A binder for this site has to satisfy two kinds of chemistry at once. One part of the target is a strand edge whose backbone can pair with a strand from the binder. Beside it lie helices that offer greasy and aromatic side chains, with charged groups scattered among them. The target is the DNA-binding transcriptional activator DecR, and the binder is a 71-residue miniprotein. Every structure and every outcome below is computed, and no experiment has confirmed any of them.

Target sequence: MLDKTDRALLMLLQQDCTLSLQTLAESVNLTSTPCWKRLKRLEEDGYIRARVALLDNELLGLGLTAFVLLKTQQHNSGWYQAFTGIVSEMPEVLSFYRMTGEYDYLMQVQVADMKSYDDFYKRLVNGIPGLVDVTSSFAMERIKYTTALPLSL

Starting design: SDRLRARYFFPLRDPDTGALLDAEVEFQFRMQGGEPVATSATLRLRDAAGNTARSDVSPAEAFRIMEEALQ

Here is the predicted structure of the unmutated complex.
């Protein structure tokens, strides 16, 4: 359902969502009205989920990034709903995935330091029975990070 | 089960040589009254040449090592 013009608009917006309607329209060889209609449709159809600022975690004192693998012996739906509900409400958790392979879940956690991480860890494991392995790897360097999806025309 | 393994992988700088080591701490926890209680900890180190060392440490010392390393 996306055409070449729609993809071009999305590529521009994911780099800088503050671009004016006029700038967007000119970039894809449209006048403002047809460009606005496309943007409205892209939003209504859910291709554009949100517009947000990207913040600098180092300047904000949130310099410790952890990638956390979890293994559980609990596999029933009640446990799953309780566990995912708890994790989804933890602001330290930036992403959370159910995984294939040896571990059942992966999460990315952003905190200030090891003491803050330990506080998060205690909250995580205190309310969740059946965790048998929690493996934390701390990132040494963020070489690449982007929210931009690899779109093509 | 009431047992939980927690492993932490982090960089550790050798205070004598300045070399950056790959460090792993592994805790064993038991759940007691809904709280995780650390019962043992093991520190494993690997240098750039692939040499490894292992030592048992108290859980308190293991946590302090990680906290200092990640400042």
């Amino acid at each position: 359902m996306l055409d070449k013009t729609d993809r071009a608009l999305l590529m521009l917006l994911q780099q800088d969502c503050t671009l004016s309607l006029q700038t967007l329209a000119e970039s894809v060889n449209l006048t403002s009205t047809p460009c606005w209609k496309r943007l409205k449709r892209l939003e209504e159809d859910g291709y554009i989920r949100a517009r947000v600022a990207l913040l600098d975690n180092e300047l904000l004192g949130l310099g410790l990034t952890a990638f956390v693998l979890l293994k559980t012996q609990q596999h029933n739906s009640g446990w799953y709903q309780a566990f995912t509900g708890i994790v989804s409400e933890m602001p330290e958790v930036l992403s959370f995935y159910r995984m294939t392979g040896e571990y059942d879940y992966l999460m990315q956690v952003q905190v200030a330091d090891m003491k803050s991480y330990d506080d998060f860890y205690k909250r995580l494991v205190n309310g969740i029975p059946g965790l048998v392995d929690v493996t934390s790897s701390f990132a040494m360097e963020r070489i690449k990070y982007t929210t931009a999806l690899p779109l093509s025309l | 089960s009431d047992r939980l393994r927690a492993r932490y992988f982090f960089p550790l700088r050798d205070p004598d040589t300045g070399a950056l080591l790959d460090a792993e701490v592994e805790f064993q926890f038991r759940m007691q009254g809904g709280e995780p209680v650390a019962t043992s900890a093991t520190l494993r180190l690997r240098d750039a040449a692939g040499n490894t060392a292992r030592s048992d440490v108290s859980p308190a010392e293991a946590f302090r090592i990680m906290e200092e390393a990640l400042q």

In the starting model, the binder's first strand (L4 to F9) runs along target residues V132 to F138, trading backbone hydrogen bonds with V132, V134, S136 and F138. The binder's helix, from F63 to L70, rests mainly on target M114. Each mutant below is compared with the working design, which is the best found so far.

Problem: The first mutant carries R5E and P36T. On the first strand, R5 forms a salt bridge with target D133 as well as backbone hydrogen bonds with V132 and V134. P36, on the third strand, packs against target V125. Is this mutant a tighter or a looser binder than the working design?

Solution: Looser, by prediction. E5 keeps the backbone hydrogen bonds but loses the salt bridge, while T36 still packs on V125 and gains hydrogen bonds to N126. A likely reason is that E5 sets a negative charge beside the negative D133, though the two swaps are not separated.

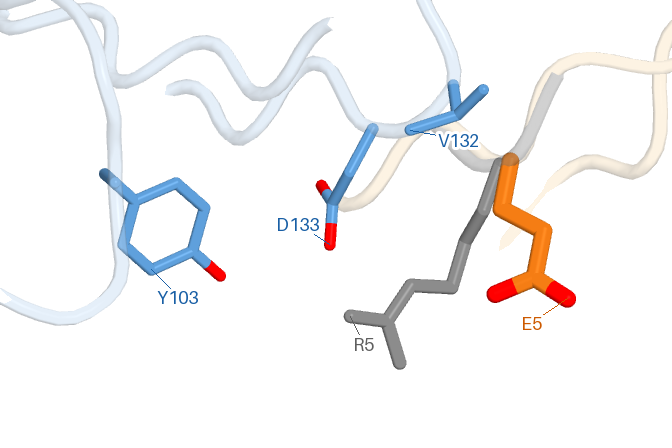
The R5E swap near target Y103, V132 and D133, with the old side chain in gray, the new one in orange and the target's residues in blue. In every panel, a dashed line is a polar contact in that particular model; the text follows the consensus of the predictions, so the two can differ.

Problem: Now take P36F with E67Y. P36 packs on target V125, and E67, on the binder's helix, packs on target M114. Are these swaps likely to make the binder stickier?

Solution: Yes, the prediction is stickier, and F36 and Y67 join the working design. Both new residues keep the same partners, V125 and M114. Perhaps the larger nonpolar surfaces cover these greasy side chains better, but the pair cannot be credited separately. E35 loses its hydrogen bond to target N126 along the way.

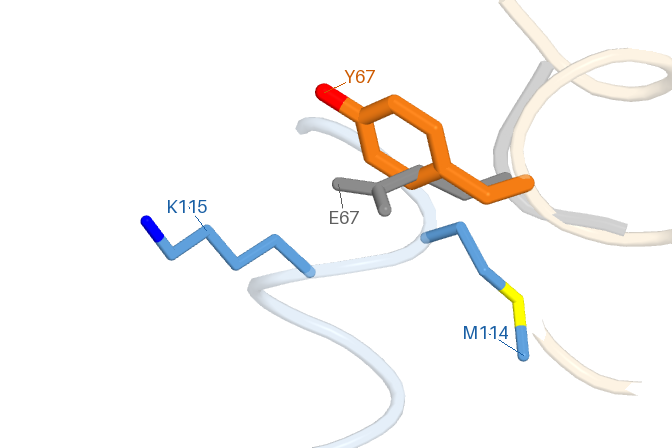
The E67Y swap on the binder's helix, near target M114 and K115.

Problem: The next mutant combines E35D and Y67R. E35, on the third strand, only grazes target N126, and Y67 packs on M114. Does binding get worse or better?

Solution: Worse, most likely, according to the model. D35 still only grazes N126, while R67 has little more than a passing contact with M114. The probable cost is an aromatic surface traded for a charged chain beside a greasy residue.

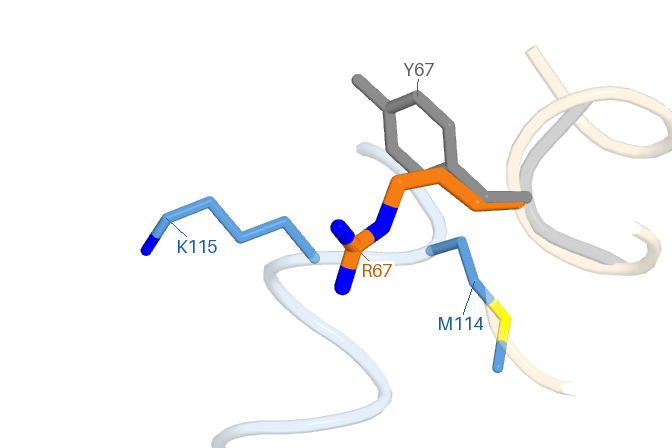
The Y67R swap near target M114 and K115.

Problem: Two first-strand residues shrink together in L4A and F9S. L4 packs on target V125, L131, V132 and D133. F9 packs on T135 and S137, and its backbone hydrogen-bonds with S136 and F138. How would this change the binder's engagement with the target?

Solution: It is predicted to weaken engagement severely. The model finds no reliable placement for the mutant, so there are no new contacts to read. Losing two bulky nonpolar side chains at once is a plausible cause, but the swaps are not told apart.

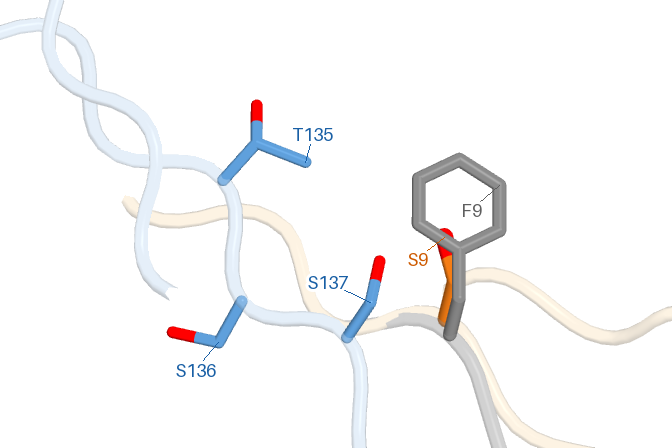
The F9S swap near target T135, S136 and S137.

Problem: Consider L4V with R7K. L4 has the greasy contacts just described. R7, also on the first strand, hydrogen-bonds to target Y103 and T135, packs on T135, and pairs through its backbone with V134 and S136. Does the mutant raise, lower or preserve binding?

Solution: It lowers predicted binding by a wide margin. Again the model cannot settle on a pose, so contacts don't explain the drop. K7 keeps the positive charge but has fewer hydrogen-bonding groups than R7, which may matter; V4 may also contribute.

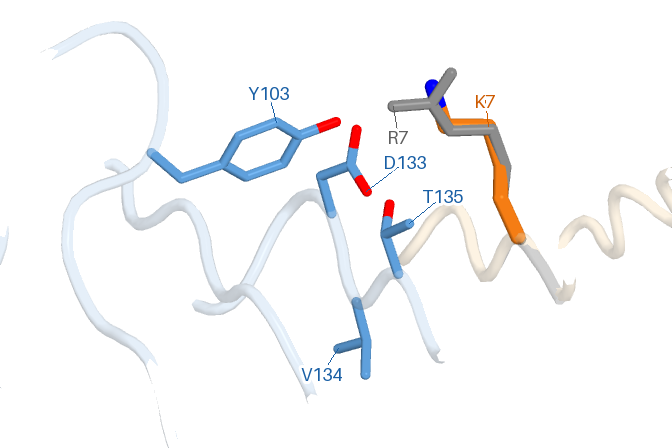
The R7K swap near target Y103, D133, V134 and T135.

Problem: Suppose we need a binder at least as good as the working design. The mutant has Y8M and L70N. Y8, on the first strand, packs on target M114, Y117, Y121, S136 and F138, and L70, on the helix, packs on M114 and F138. Does it clear the bar?

Solution: Yes, it is predicted to match the working design, which stays as it is. M8 keeps Y117, Y121 and F138, and N70 keeps M114. A6 and F29 also come to rest on Y121. M8 is still long and greasy, which may be why so much packing survives.

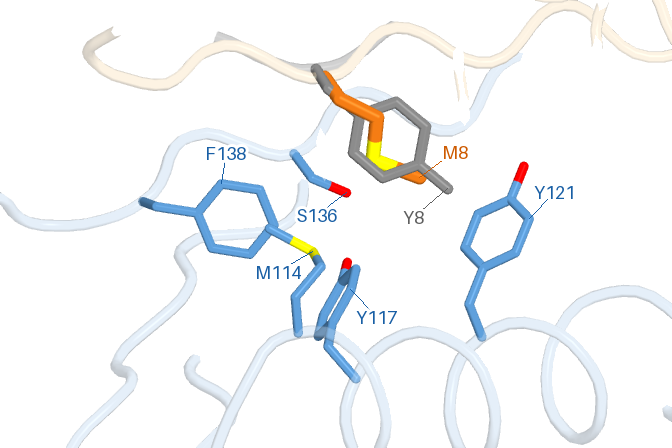
The Y8M swap near target M114, Y117, Y121, S136 and F138.

Problem: Y8 changes again, this time as Y8V together with F10A. Y8 has the broad contacts listed above, while F10 only brushes target F138. Is the mutant tighter or looser?

Solution: Looser, the model predicts. V8 keeps only F138, A10 has no steady target contact, and F9 loses its packing on S137 and its backbone bond with F138. V8 is probably too small to reach what Y8 covered, although F10A may share the blame.

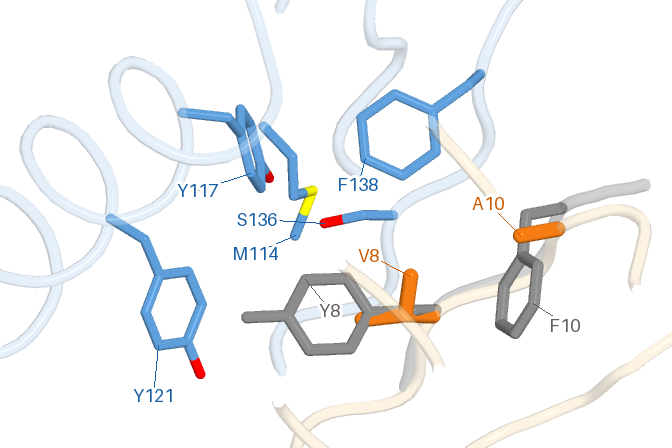
The Y8V and F10A swaps near target M114, Y117, Y121, S136 and F138.

Problem: L4R and R5K come together. L4 packs on V125, L131, V132 and D133, and R5 holds its salt bridge with D133 and its backbone hydrogen bonds. Is the binder likely to become stickier?

Solution: No, the prediction is less sticky. K5 keeps the salt bridge and the backbone bonds. R4 packs on V125 and V132, and its side chain hydrogen-bonds to the backbone of L131. A charged residue in a mostly greasy spot is a reasonable suspect, but R5K is not cleared.

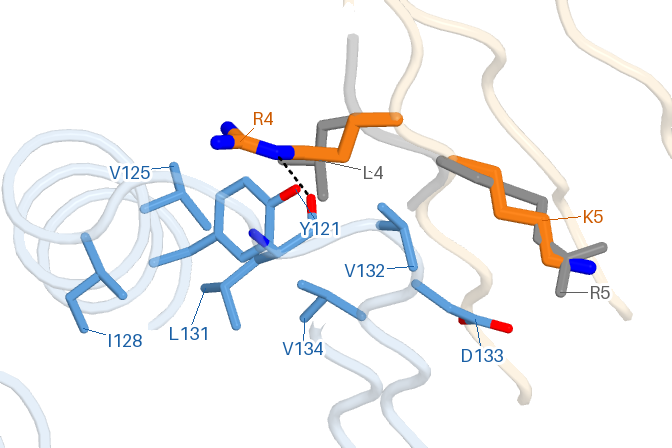
The L4R and R5K swaps near target Y121, V125, I128, L131, V132, D133 and V134.

Problem: What if R5 becomes aromatic, in R5Y, while F10K adds a charge next to the strand's end? R5 pairs with target D133, and F10 merely brushes F138. Can you tell whether binding gets worse or better?

Solution: Much worse, by prediction. No trustworthy pose emerges, so the contacts offer no explanation. Y5 cannot supply the positive charge that R5 offers D133, which may be part of it.

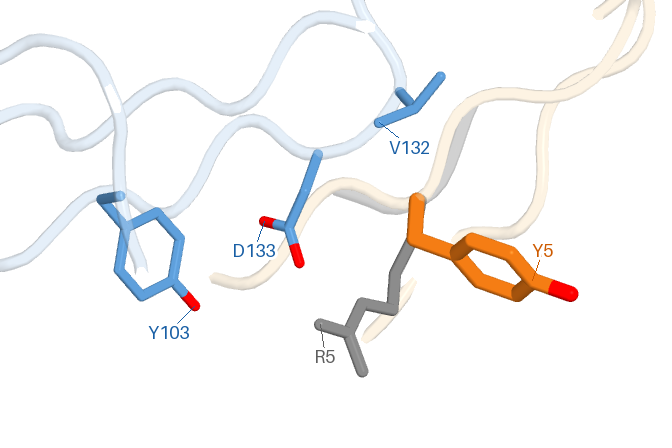
The R5Y swap near target Y103, V132 and D133.

Problem: The next mutant pairs L4Q with F36Y. L4 packs on V125, L131, V132 and D133, and F36 packs on V125. How would the swaps change engagement?

Solution: They are predicted to weaken it. Q4 gains hydrogen bonds to Y121 and to the backbone of L131 but packs only on V125, while Y36 just skims V125, G130 and L131. Polar contacts apparently don't repay the lost greasy packing.

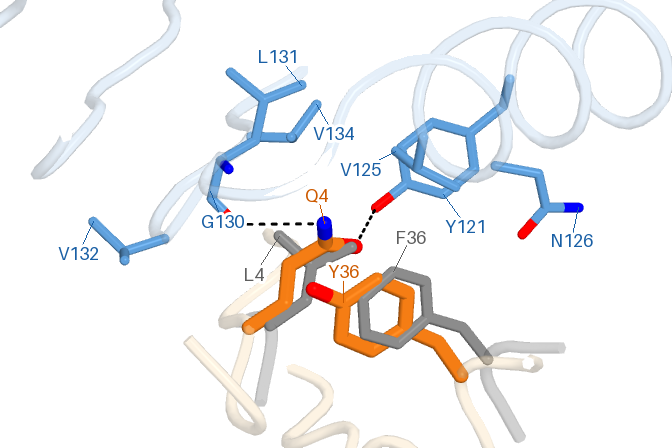
The L4Q and F36Y swaps near target Y121, V125, N126, G130, L131, V132 and V134.

Problem: Consider F9E with F36W. F9 packs on T135 and S137 and hydrogen-bonds through its backbone with S136 and F138. F36 packs on V125. Is binding raised, lowered or preserved?

Solution: Preserved, as far as the model can tell, so the working design stands. E9 keeps the backbone bonds, packs on S137 and hydrogen-bonds to it. W36 still packs on V125 and adds a hydrogen bond to its backbone. A polar side chain plausibly suits the polar S137.

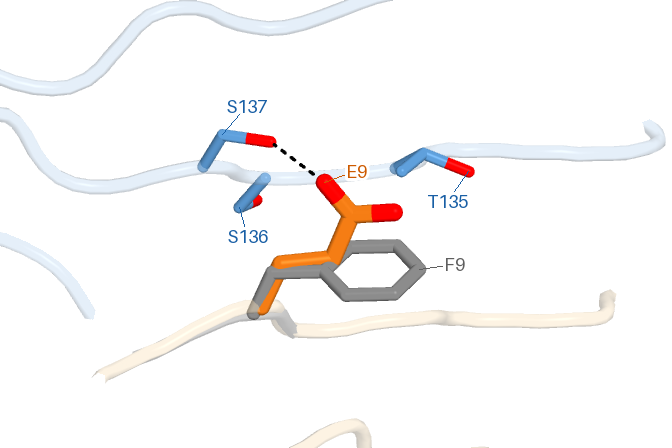
The F9E swap near target T135, S136 and S137.

Problem: F9 is tested again as F9H, alongside T42V on the third strand. F9's contacts are as before, and T42 has no steady contact with the target. Does this mutant at least equal the working design?

Solution: Yes, its predicted binding is about equal, and nothing is carried forward. H9 keeps the backbone bonds and the packing on S137 but leaves T135. V42 still touches nothing steadily. The surviving backbone pairing may explain the tolerance.

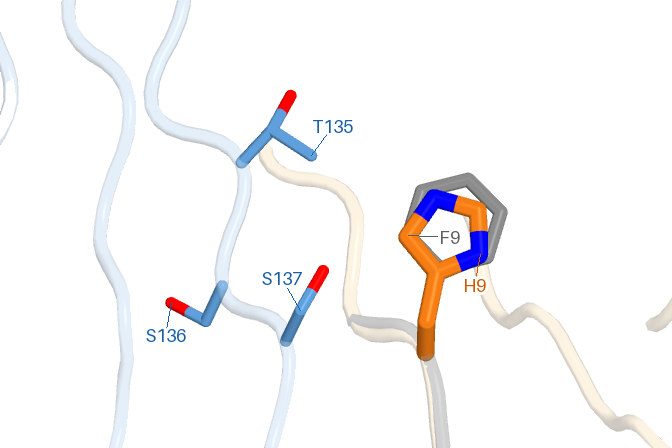
The F9H swap near target T135, S136 and S137.

Problem: A6S and Y67F make a subtle mutant. A6, on the first strand, lightly touches target Y121 and V134, while Y67 packs on M114. Is it a tighter or a looser binder?

Solution: Tighter, by prediction, so S6 and F67 enter the working design. S6 now packs on Y121 and hydrogen-bonds to it, and F67 packs on both M114 and D118. The small hydroxyl at position 6 gives Y121 a polar partner, a likely help, though F67 may deserve some credit.

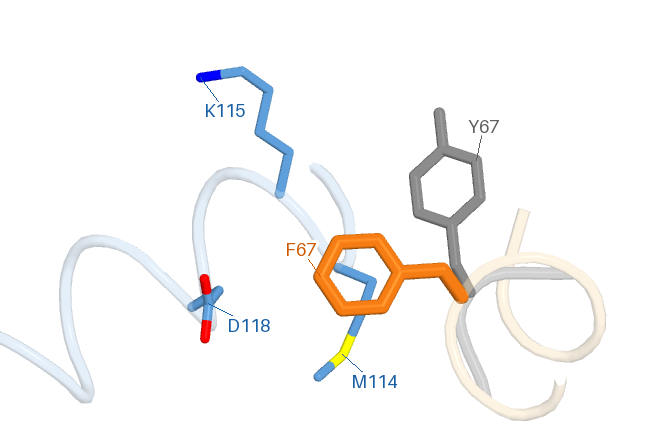
The Y67F swap near target M114, K115 and D118.

Problem: Now the neighbors R5 and S6 change, as R5H and S6T. R5 has its salt bridge with D133, and S6 has its packing and hydrogen bond on Y121. Is the mutant likely to be stickier?

Solution: No, it is predicted to be far less sticky. H5 keeps the backbone bonds and hydrogen-bonds to D133, but the salt bridge is gone. T6 packs on Y121 and V134 without the hydrogen bond. Those two losses probably matter, in proportions the model doesn't reveal.

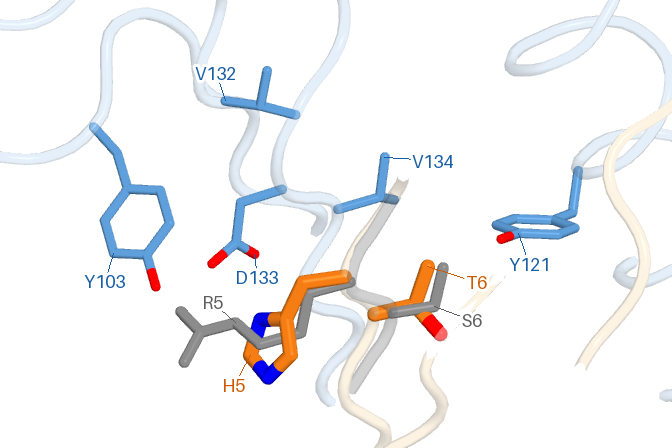
The R5H and S6T swaps near target Y103, Y121, V132, D133 and V134.

Problem: F29E and E35R place new charges on the second and third strands. F29 barely meets target Y121, and E35 barely meets N126. Does binding get worse or better?

Solution: Better, most likely, in the model's view, and E29 and R35 are carried forward. E29 packs on Y121 and hydrogen-bonds to it, while R35 packs on N126. Polar groups may suit these partners better, but the two gains arrive together.

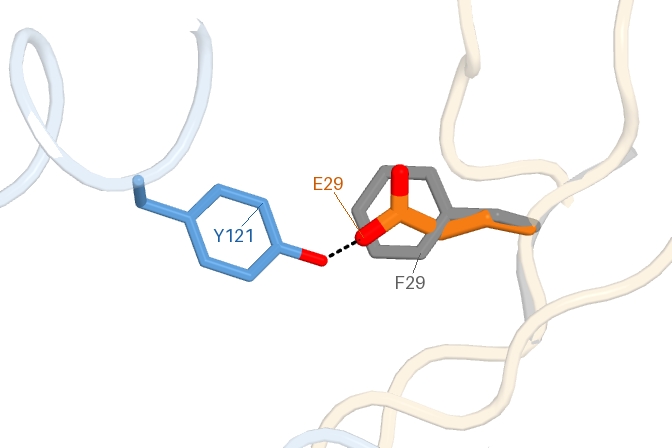
The F29E swap near target Y121.

Problem: L4V appears once more, now with M66Y. L4 packs on V125, L131, V132 and D133, and M66, on the helix, packs on M114. How would engagement change?

Solution: It is predicted to stay about the same, so the working design is kept. V4 only skims its neighbors, while Y66 packs on M114 and F138. Y8 loses M114 and Y117, yet F63 and L70 gain contacts with D118 and M140. Y66's extra aromatic surface may offset the smaller V4.

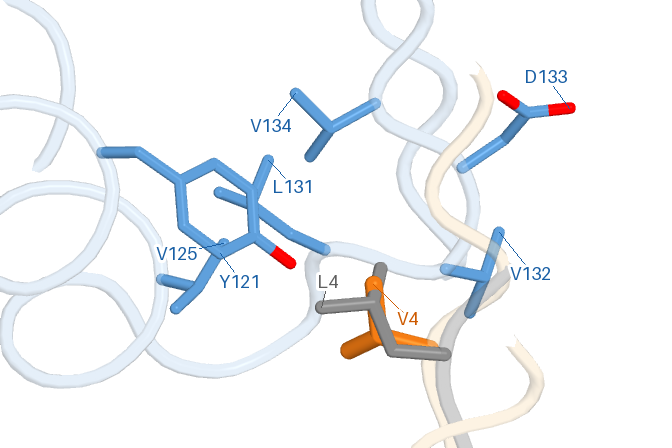
The L4V swap near target Y121, V125, L131, V132, D133 and V134.

Problem: The last mutant has L4F and F36I. L4 has its usual four partners, and F36 packs on V125 while its backbone hydrogen-bonds to N126. Does the mutant match the working design?

Solution: No, it is predicted to fall short. F4 still packs on V125, L131, V132 and V134, and I36 packs on K122, V125 and N126. The backbone bond to N126 and S6's packing on Y121 disappear. With so much greasy contact retained, the contacts only partly explain the drop.

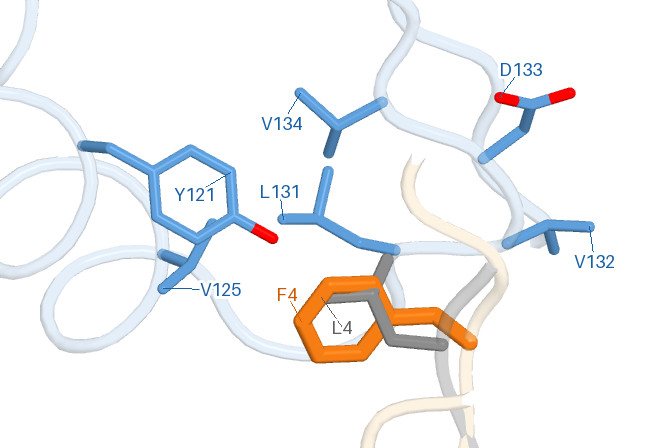
The L4F swap near target Y121, V125, L131, V132, D133 and V134.

The best design overall is therefore the working design as it stood before that mutant. It differs from the start by A6S, F29E, E35R, P36F and E67F, and it is predicted to bind far better than the start.

Final design: SDRLRSRYFFPLRDPDTGALLDAEVEFQERMQGGRFVATSATLRLRDAAGNTARSDVSPAEAFRIMFEALQ

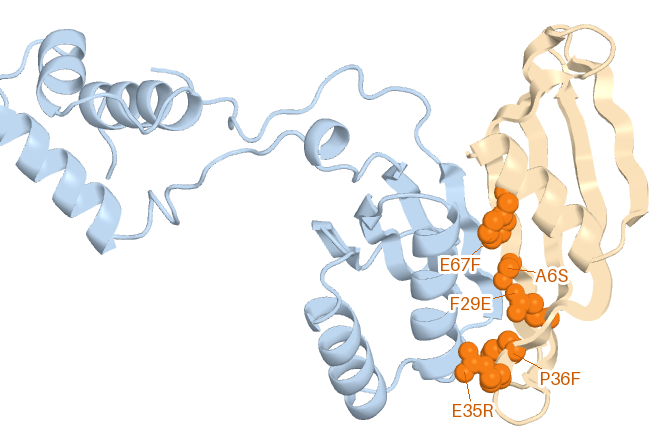
The whole final complex, with the target in pale blue, the binder in pale orange and the side chains that differ from the start as orange spheres.

What does this target want from a binder? The predictions favor a first strand that pairs with the backbone of target V132 to F138. At position 4 they favor a greasy side chain, and L is the safest choice: A, R, Q and F all come in lower predictions, and V holds level only beside M66Y. At position 5 they favor R facing D133. E, K, Y and H all fall short, though always with a second swap, and K does so with its salt bridge intact. R7 looks worth keeping, on the evidence of one paired mutant. Position 8 seems to need reach, since M holds level and V does not. Position 9 is forgiving: E and H are tolerated, while S fails only in company with L4A.

Around the helices, the predictions favor a small hydroxyl at position 6 for Y121, with S preferred to T, and an aromatic at position 67 for M114, not a charge. Position 36 suits F or W against V125; Y and I do worse, but each beside a change at L4. E29 and R35 look helpful as a pair. Above all, the predictions advise against placing a negative charge opposite D133, or polar and charged groups where L4 packs.